The binder covered a strand edge on the PH domain of human serine/threonine-protein kinase MRCK beta, along with the hydrophobic side chains and loops around it. All structures and outcomes described here were predicted by a model, and none was measured in an experiment.

Target sequence: GTAYKGHVKVPKPTGVKKGWQRAYAVVCDCKLFLYDLPEGKSTQPGVIASQVLDLRDDEFSVSSVLASDVIHATRRDIPCIFRVTASLLGAPSKTSSLLILTENENEKRKWVGILEGLQS

Starting minibinder, 71 residues: QRLSPGARVRISMSRDGNFLIVVMEVEYGGKTVVGNRAIDLRLVSSRRELMRAIREALRQAAEDIRREFFQ

Modelled complex:
Amino acid sequence: GTAYKGHVKVPKPTGVKKGWQRAYAVVCDCKLFLYDLPEGKSTQPGVIASQVLDLRDDEFSVSSVLASDVIHATRRDIPCIFRVTASLLGAPSKTSSLLILTENENEKRKWVGILEGLQS
Amino acid sequence: QRLSPGARVRISMSRDGNFLIVVMEVEYGGKTVVGNRAIDLRLVSSRRELMRAIREALRQAAEDIRREFFQ
């Protein structure tokens, strides 16, 4: 079942303006699903997840970030950002790193607690 | 949207629970880039909708891969 889910922000894609964009994240069955949320239509994620990470991967890790790690983030956001590193589901040789910005530090602690609970 | 001539493209699909996992791998110029998508099969009500979702997932993965190559 679903361990945790909610609205988050993630970095905009490479080649687009710097900044954050809205997303919906779901942790379920040791997987992290990421869904893009279209502007103005954010009640539910769509049919297609834009990224899926395999949290059973040996290289799965969760960490906080330093200001030097996210030079385009505001200093107020830094305490609310965490990083998830894991292989792409279906492509175990390809490791991906995802930065997630939460609304506040309490939400960050909830996400990190759930994710750390999945680590052996 | 279009990959360069001479690129090697591999596509695989597998089911994992309620999801169809779509993986696209492109090799060009000694560099390999991978994108994935997952389709929630519970939200697809017909064969036509499934095929549409697969095509869209492939289009999105290809666009992500293209950005990585040509950023």

The binder's third strand ran along target V47 to V52, held by hydrogen bonds to the target backbone. Its first two strands reached target K31, F33, L89 and G90, and its helix lay over target I48. Each variant was made from the incumbent, the best design up to that point, and compared with it. All swaps were in the binder.

## Variant 1: F19W, G35K, E56L

F19 rested on target F33 and E56 on target I48, while G35 had no steady contact. Predicted affinity rose, and this variant became the incumbent. W19 and L56 kept the same partners, and K35 grazed target L88. With so little change in contacts, no single swap could be credited.

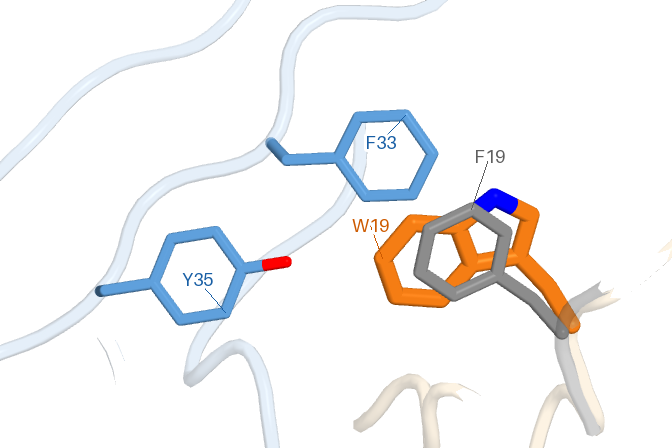
F19W beside target F33 and Y35, with the old side chain in gray, the new one in orange and target residues in blue. Only one of the repeated predictions is pictured each time, with dashes for its possible hydrogen bonds; the text counts only contacts that most of the models share.

## Variant 2: W19I, N36Q, L43R

W19 touched target F33 and L43 target V47, while N36 lay against target L88 and hydrogen-bonded to the target backbone at V52 and L89. The combination was predicted to be deleterious. All three positions kept their contacts, with Q36 adding target Q51 and R43 bonding to the backbone of target P45 and G46. However, D16 lost its salt bridge to target K31 and V23 left target G90, which may have outweighed the additions.

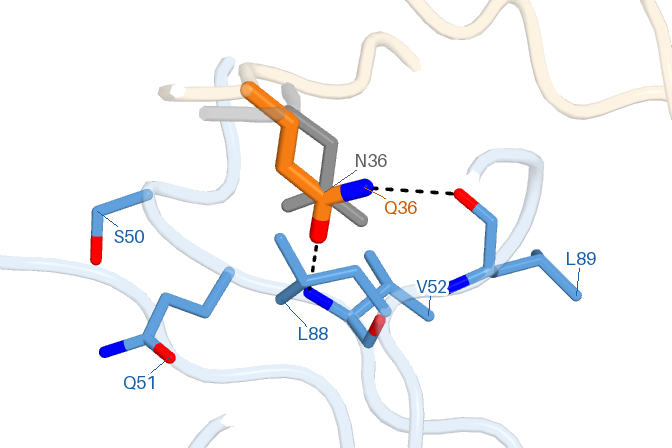
N36Q among target Q51, V52, L88 and L89.

## Variant 3: W19Y, Q60Y

W19 sat on target F33, and the helix residue Q60 just reached target I48. These swaps were predicted to be neutral. Y19 stayed on target F33 and Y60 settled against target I48, but L56 lost that contact and R37 lost its bond to the backbone of target S50. Gains and losses plausibly cancelled.

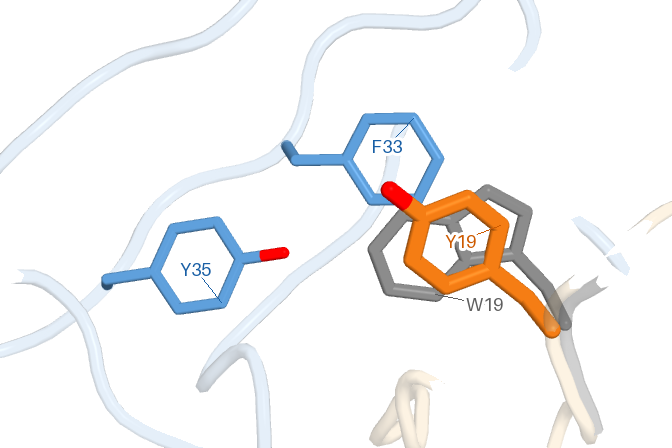
W19Y next to target F33 and Y35.

## Variant 4: A53L, L56E, Q60L

All three helix positions faced target I48, L56 closely and the others marginally. Predicted affinity stayed about level. L53 covered target V47 and I48, E56 still met target I48, and R37 gained a salt bridge to target D36. The third strand lost hydrogen bonds to target V47 and S50, suggesting that new packing came at the expense of strand pairing.

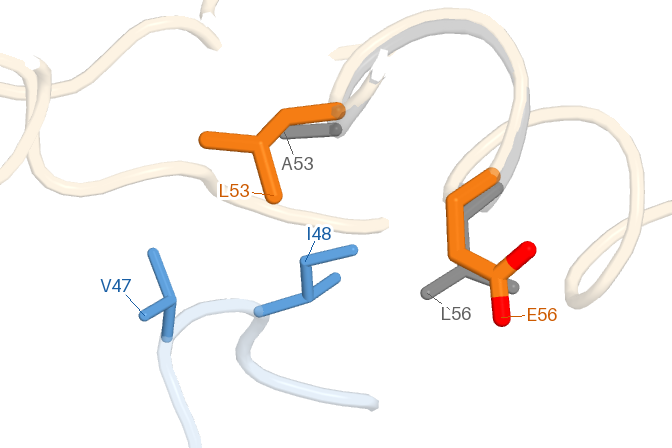
A53L and L56E with target V47 and I48.

## Variant 5: I39F, A53W, Q71H

I39 and A53 brushed target V47 and I48, as the terminal Q71 did target T14. The larger side chains were predicted to be tolerated, without benefit. Each now sat more fully against its partners, but the third strand again lost bonds to target V47 and S50, and A38 left target F33. The added bulk may have eased the strand away.

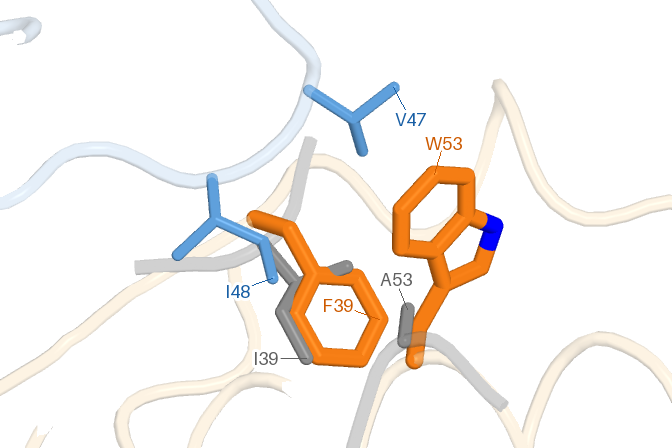
I39F and A53W near target V47 and I48.

## Variant 6: D16Q, V34W, E68Q

D16 formed salt bridges with target K31 and R56, V34 lay against target L88 and K94, and E68 skimmed target T14. Predicted affinity fell. Uncharged Q16 gave up both bridges and touched target L89 instead, while W34 traded target L88 for A91. Lost charge pairing was a likely cause, though the tryptophan could have contributed.

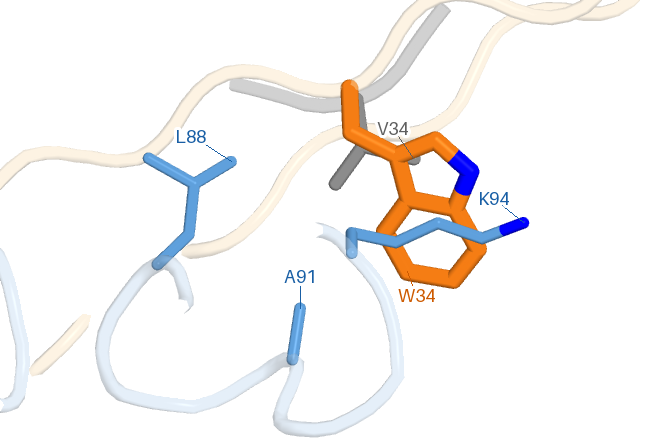
V34W among target L88, A91 and K94.

## Variant 7: A38L, D40L

A38 and D40 paired backbone to backbone with target A49 and V47, respectively, and the alanine's methyl group met target F33 and V52. Predicted affinity decreased sharply, and the complex could not be modelled reliably. Leucine may have been too large for the alanine's space, although there were no dependable contacts to confirm this or to clear D40L.

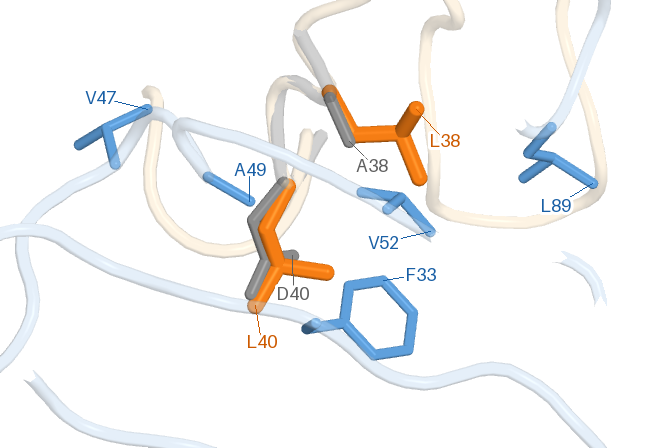
A38L and D40L with target F33, V47, A49 and V52.

## Variant 8: W19V, I39M, R67H

W19 contacted target F33, while I39 lightly touched target V47 and I48, and R67 target P13 and T14. This set was predicted to be damaging. V19 still reached target F33, M39 met target V47, and H67 grazed target T14. Elsewhere, V34 left target L88, A38 left target F33, and R37 lost its bond to target S50. A small side chain at position 19 may have supported this hydrophobic patch less well than a ring.

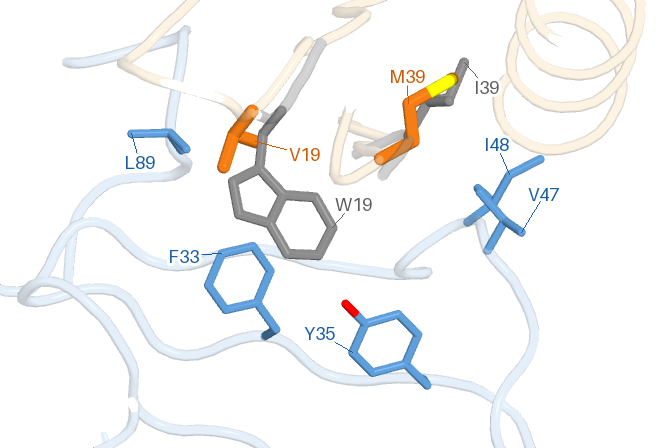
W19V and I39M with target F33, Y35, V47 and I48.

## Variant 9: V34W, A38W, I39L

On the third strand, V34 touched target L88 and K94, A38 engaged target F33, A49 and V52, and I39 brushed target V47 and I48. A large fall in predicted affinity followed. W38 spread across target A49 to V52, L88 and L89, L39 pressed closer to its partners, and W34 kept only target K94. Meanwhile, D16 lost target K31 and I21 lost target L89. Despite its many contacts, W38 probably acted as a wedge.

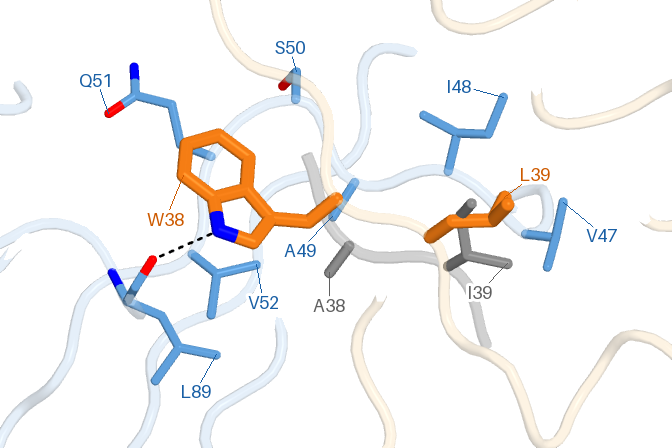
A38W and I39L along target V47 to V52, with target L89.

## Variant 10: W19F, L56Y, R67M

W19 lay on target F33 and L56 on target I48, with R67 at the fringe of target P13 and T14. Predicted affinity was essentially unchanged. F19 and Y56 kept the same partners, M67 met target G15, and D16 came near the like-charged target D29. The smaller ring seemed sufficient at position 19.

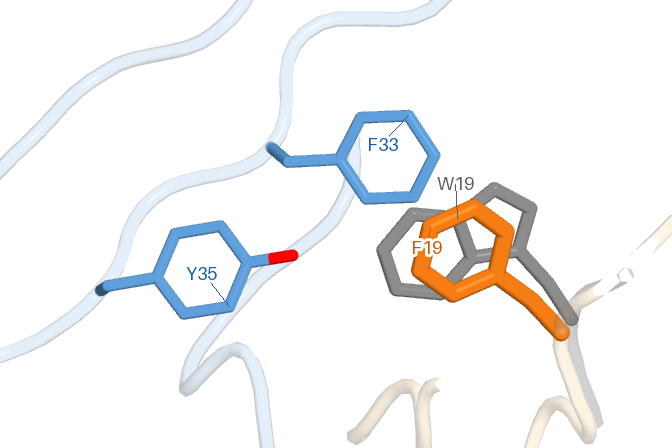
W19F beside target F33 and Y35.

## Variant 11: W19F, L20F, S45P

Of these residues, only W19 had a steady partner, target F33. The swaps were predicted to be neutral. F19 preserved that contact, while F20 and P45 remained off the interface, consistent with either ring serving at position 19.

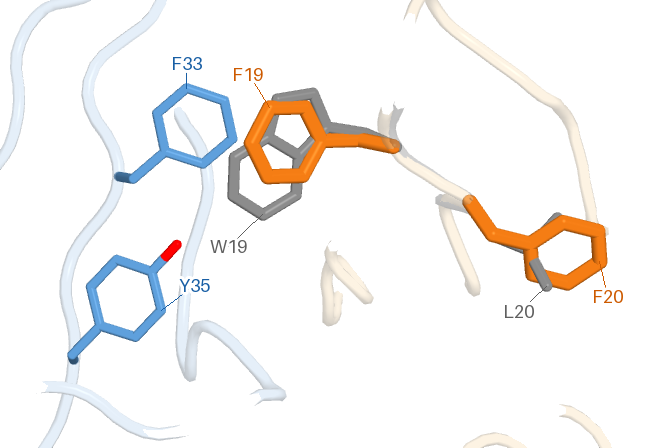
W19F and L20F, shown with target F33 and Y35.

## Variant 12: W19F, L56E, A62E

W19 touched target F33 and L56 target I48, whereas A62 on the helix had no steady partner. Predicted affinity increased, making this the incumbent. F19 and E56, both starting residues, held the same contacts, and E62 made none. The design now differed from the start only by G35K and A62E. The contacts did not explain the gain, though a surface glutamate might have helped the binder's own helix.

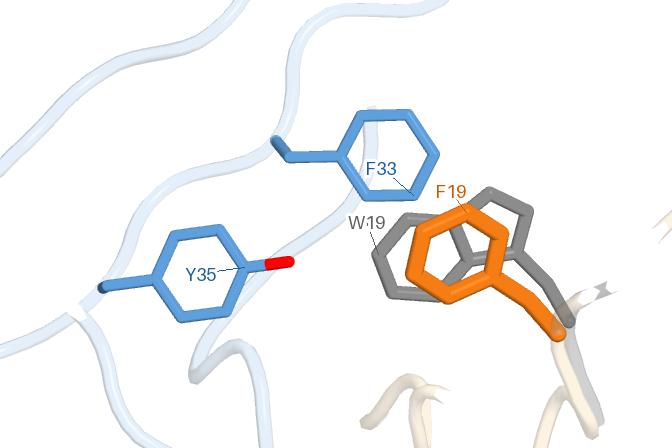
W19F near target F33 and Y35.

## Variant 13: D16Q, V23N, D40Y

D16 formed a salt bridge with target K31, V23 rested on target G90, and D40 paired with the backbone of target V47. The result was predicted to be strongly deleterious. Q16 again lost the bridge and met target L89, while N23 and Y40 kept the earlier contacts. The missing charge pair probably mattered, perhaps compounded by a polar side chain replacing the valine.

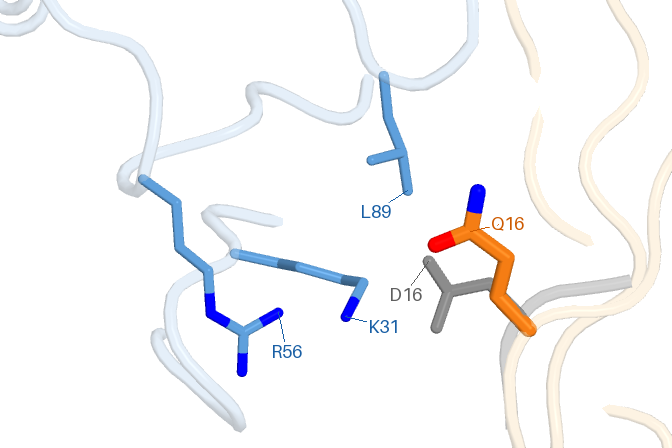
D16Q among target K31, R56 and L89.

## Variant 14: A53L, D64Q

A53 only skimmed target V47 and I48, and D64 had no steady contact. Predicted affinity held about steady. L53 covered both hydrophobic residues and Q64 grazed target S50, but D40 lost its backbone bond to target V47. The same bond had gone in variants 4 and 5, suggesting a recurring cost of hydrophobic bulk at position 53.

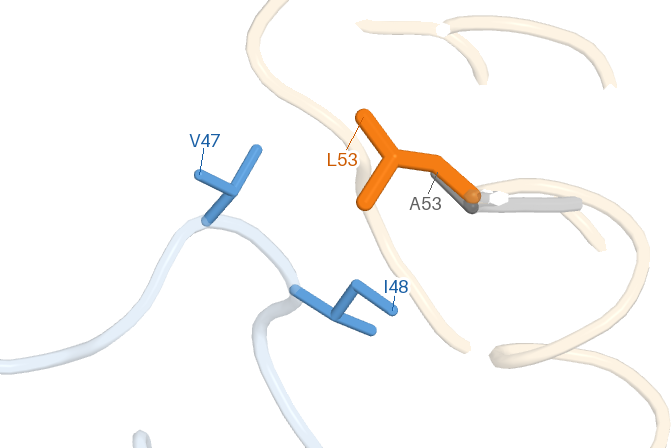
A53L beside target V47 and I48.

## Variant 15: A53N, Q60L

A53 made glancing contact with target V47 and I48, and Q60 with the latter alone. The pair was predicted to be tolerated, and the incumbent stayed. N53 rested on target V47, while L60 remained marginal. R37 lost its bond to target S50 and A38 left target F33, possibly offsetting the new contact.

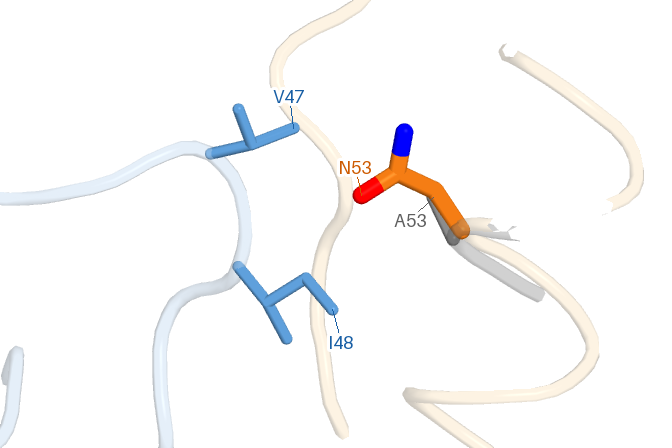
A53N next to target V47 and I48.

## Variant 16: V34L, R37T, A38L

V34 touched target L88 and K94, R37 engaged target I48 and S50, and A38 met target F33 while pairing with target A49. Predicted affinity fell steeply. No reliable bound arrangement emerged, so new contacts could not be assigned. As in variants 7 and 9, position 38 had been enlarged, making crowding there the likeliest explanation, although it was never changed alone.

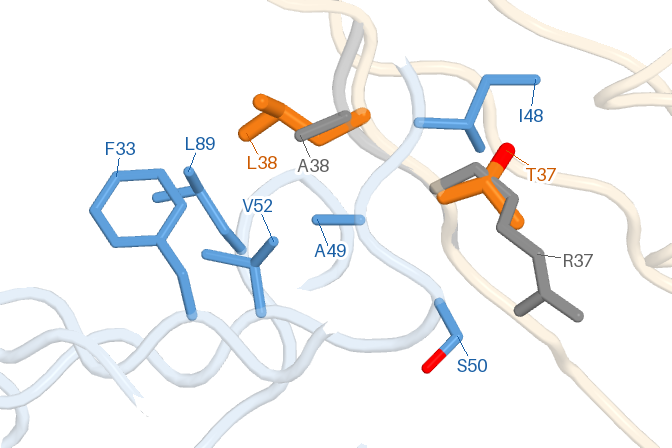
A38L and R37T with target F33, I48, A49 and S50.

## Variant 17: F19Y, A53H, Q60L

F19 lay against target F33, A53 brushed target V47 and I48, and Q60 just reached target I48. Together, the swaps were predicted to be damaging. Y19 kept its partner, H53 met target V47, L60 had no steady contact, and R37 lost its bond to target S50. Tyrosine at 19, leucine at 60 and that lost bond had all appeared in neutral variants, so the cause remained unclear.

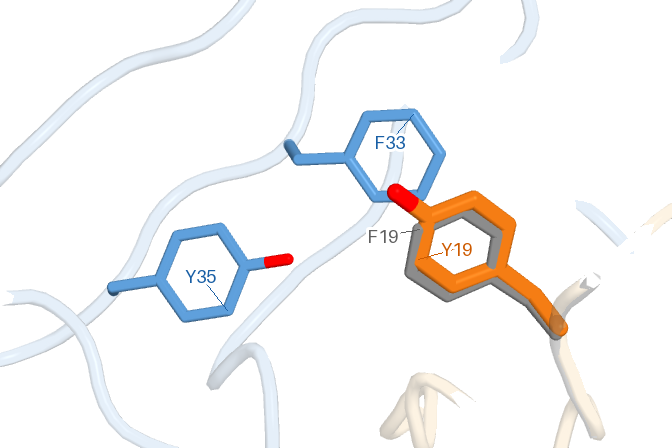
F19Y beside target F33 and Y35.

## Variant 18: M51R, Q60L, E62A

M51 and E62 were off the interface, and Q60 grazed target I48. Little changed in predicted affinity. The new residues were similarly peripheral. R67 gained target P13 and T14, while R37 lost its bond to target S50 and A38 left target F33. Removing E62 without a net penalty cautioned against crediting it alone for variant 12.

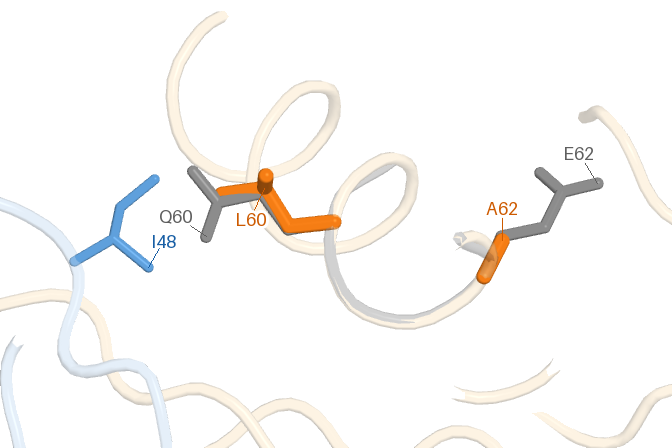
Q60L and E62A, shown with target I48.

## Variant 19: A53N, A61L

A53 lightly touched target V47 and I48, and A61 had no steady partner. Predicted affinity rose slightly, and both swaps were kept. N53 rested on target V47, this time with the third strand's contacts intact. L61 made no steady target contact, so any contribution was probably indirect, perhaps through packing within the binder.

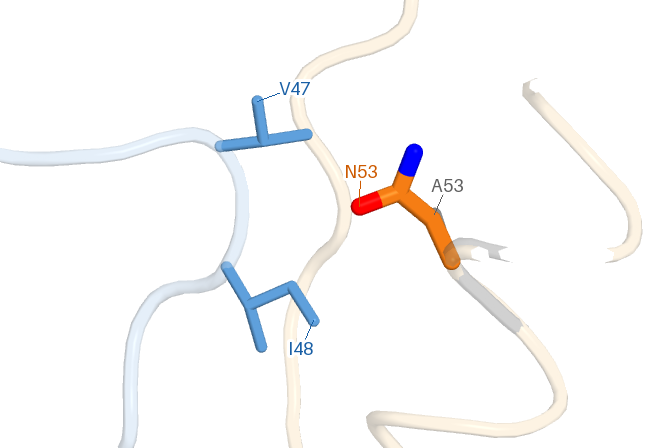
A53N with target V47 and I48.

## The resulting design

Variant 19 was the best overall, carrying G35K, A53N, A61L and A62E, with predicted affinity far above that of the start and a confidently modelled interface.

Final sequence: QRLSPGARVRISMSRDGNFLIVVMEVEYGGKTVVKNRAIDLRLVSSRRELMRNIREALRQLEEDIRREFFQ

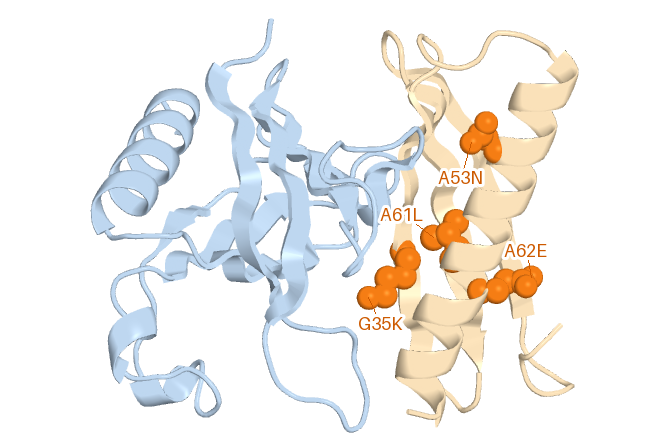
The whole final complex, with the target in pale blue, the binder in pale orange and side chains that differ from the start as orange spheres.

The predictions favored a binder whose third strand stayed closely paired with the target. Binder A38 and D40 supplied backbone bonds to target A49 and V47, while N36 and R37 bonded to the target backbone at V52, L89 and S50. Around this core, they favored a very small side chain at binder position 38, an acid at 16 facing target K31, and phenylalanine or tryptophan at 19 against target F33. The best designs also kept modest hydrophobic residues at 21, 23 and 34 against the target loop from L88 to K94.

The helix was more permissive, but added hydrophobic bulk over target V47 and I48 brought no clear predicted gain. Because swaps always came in groups, these preferences remained inferences. The changes most consistently disfavored, and so the ones to avoid, were enlarging A38, enlarging V34, removing the ring at 19 and breaking the salt bridge between binder D16 and target K31.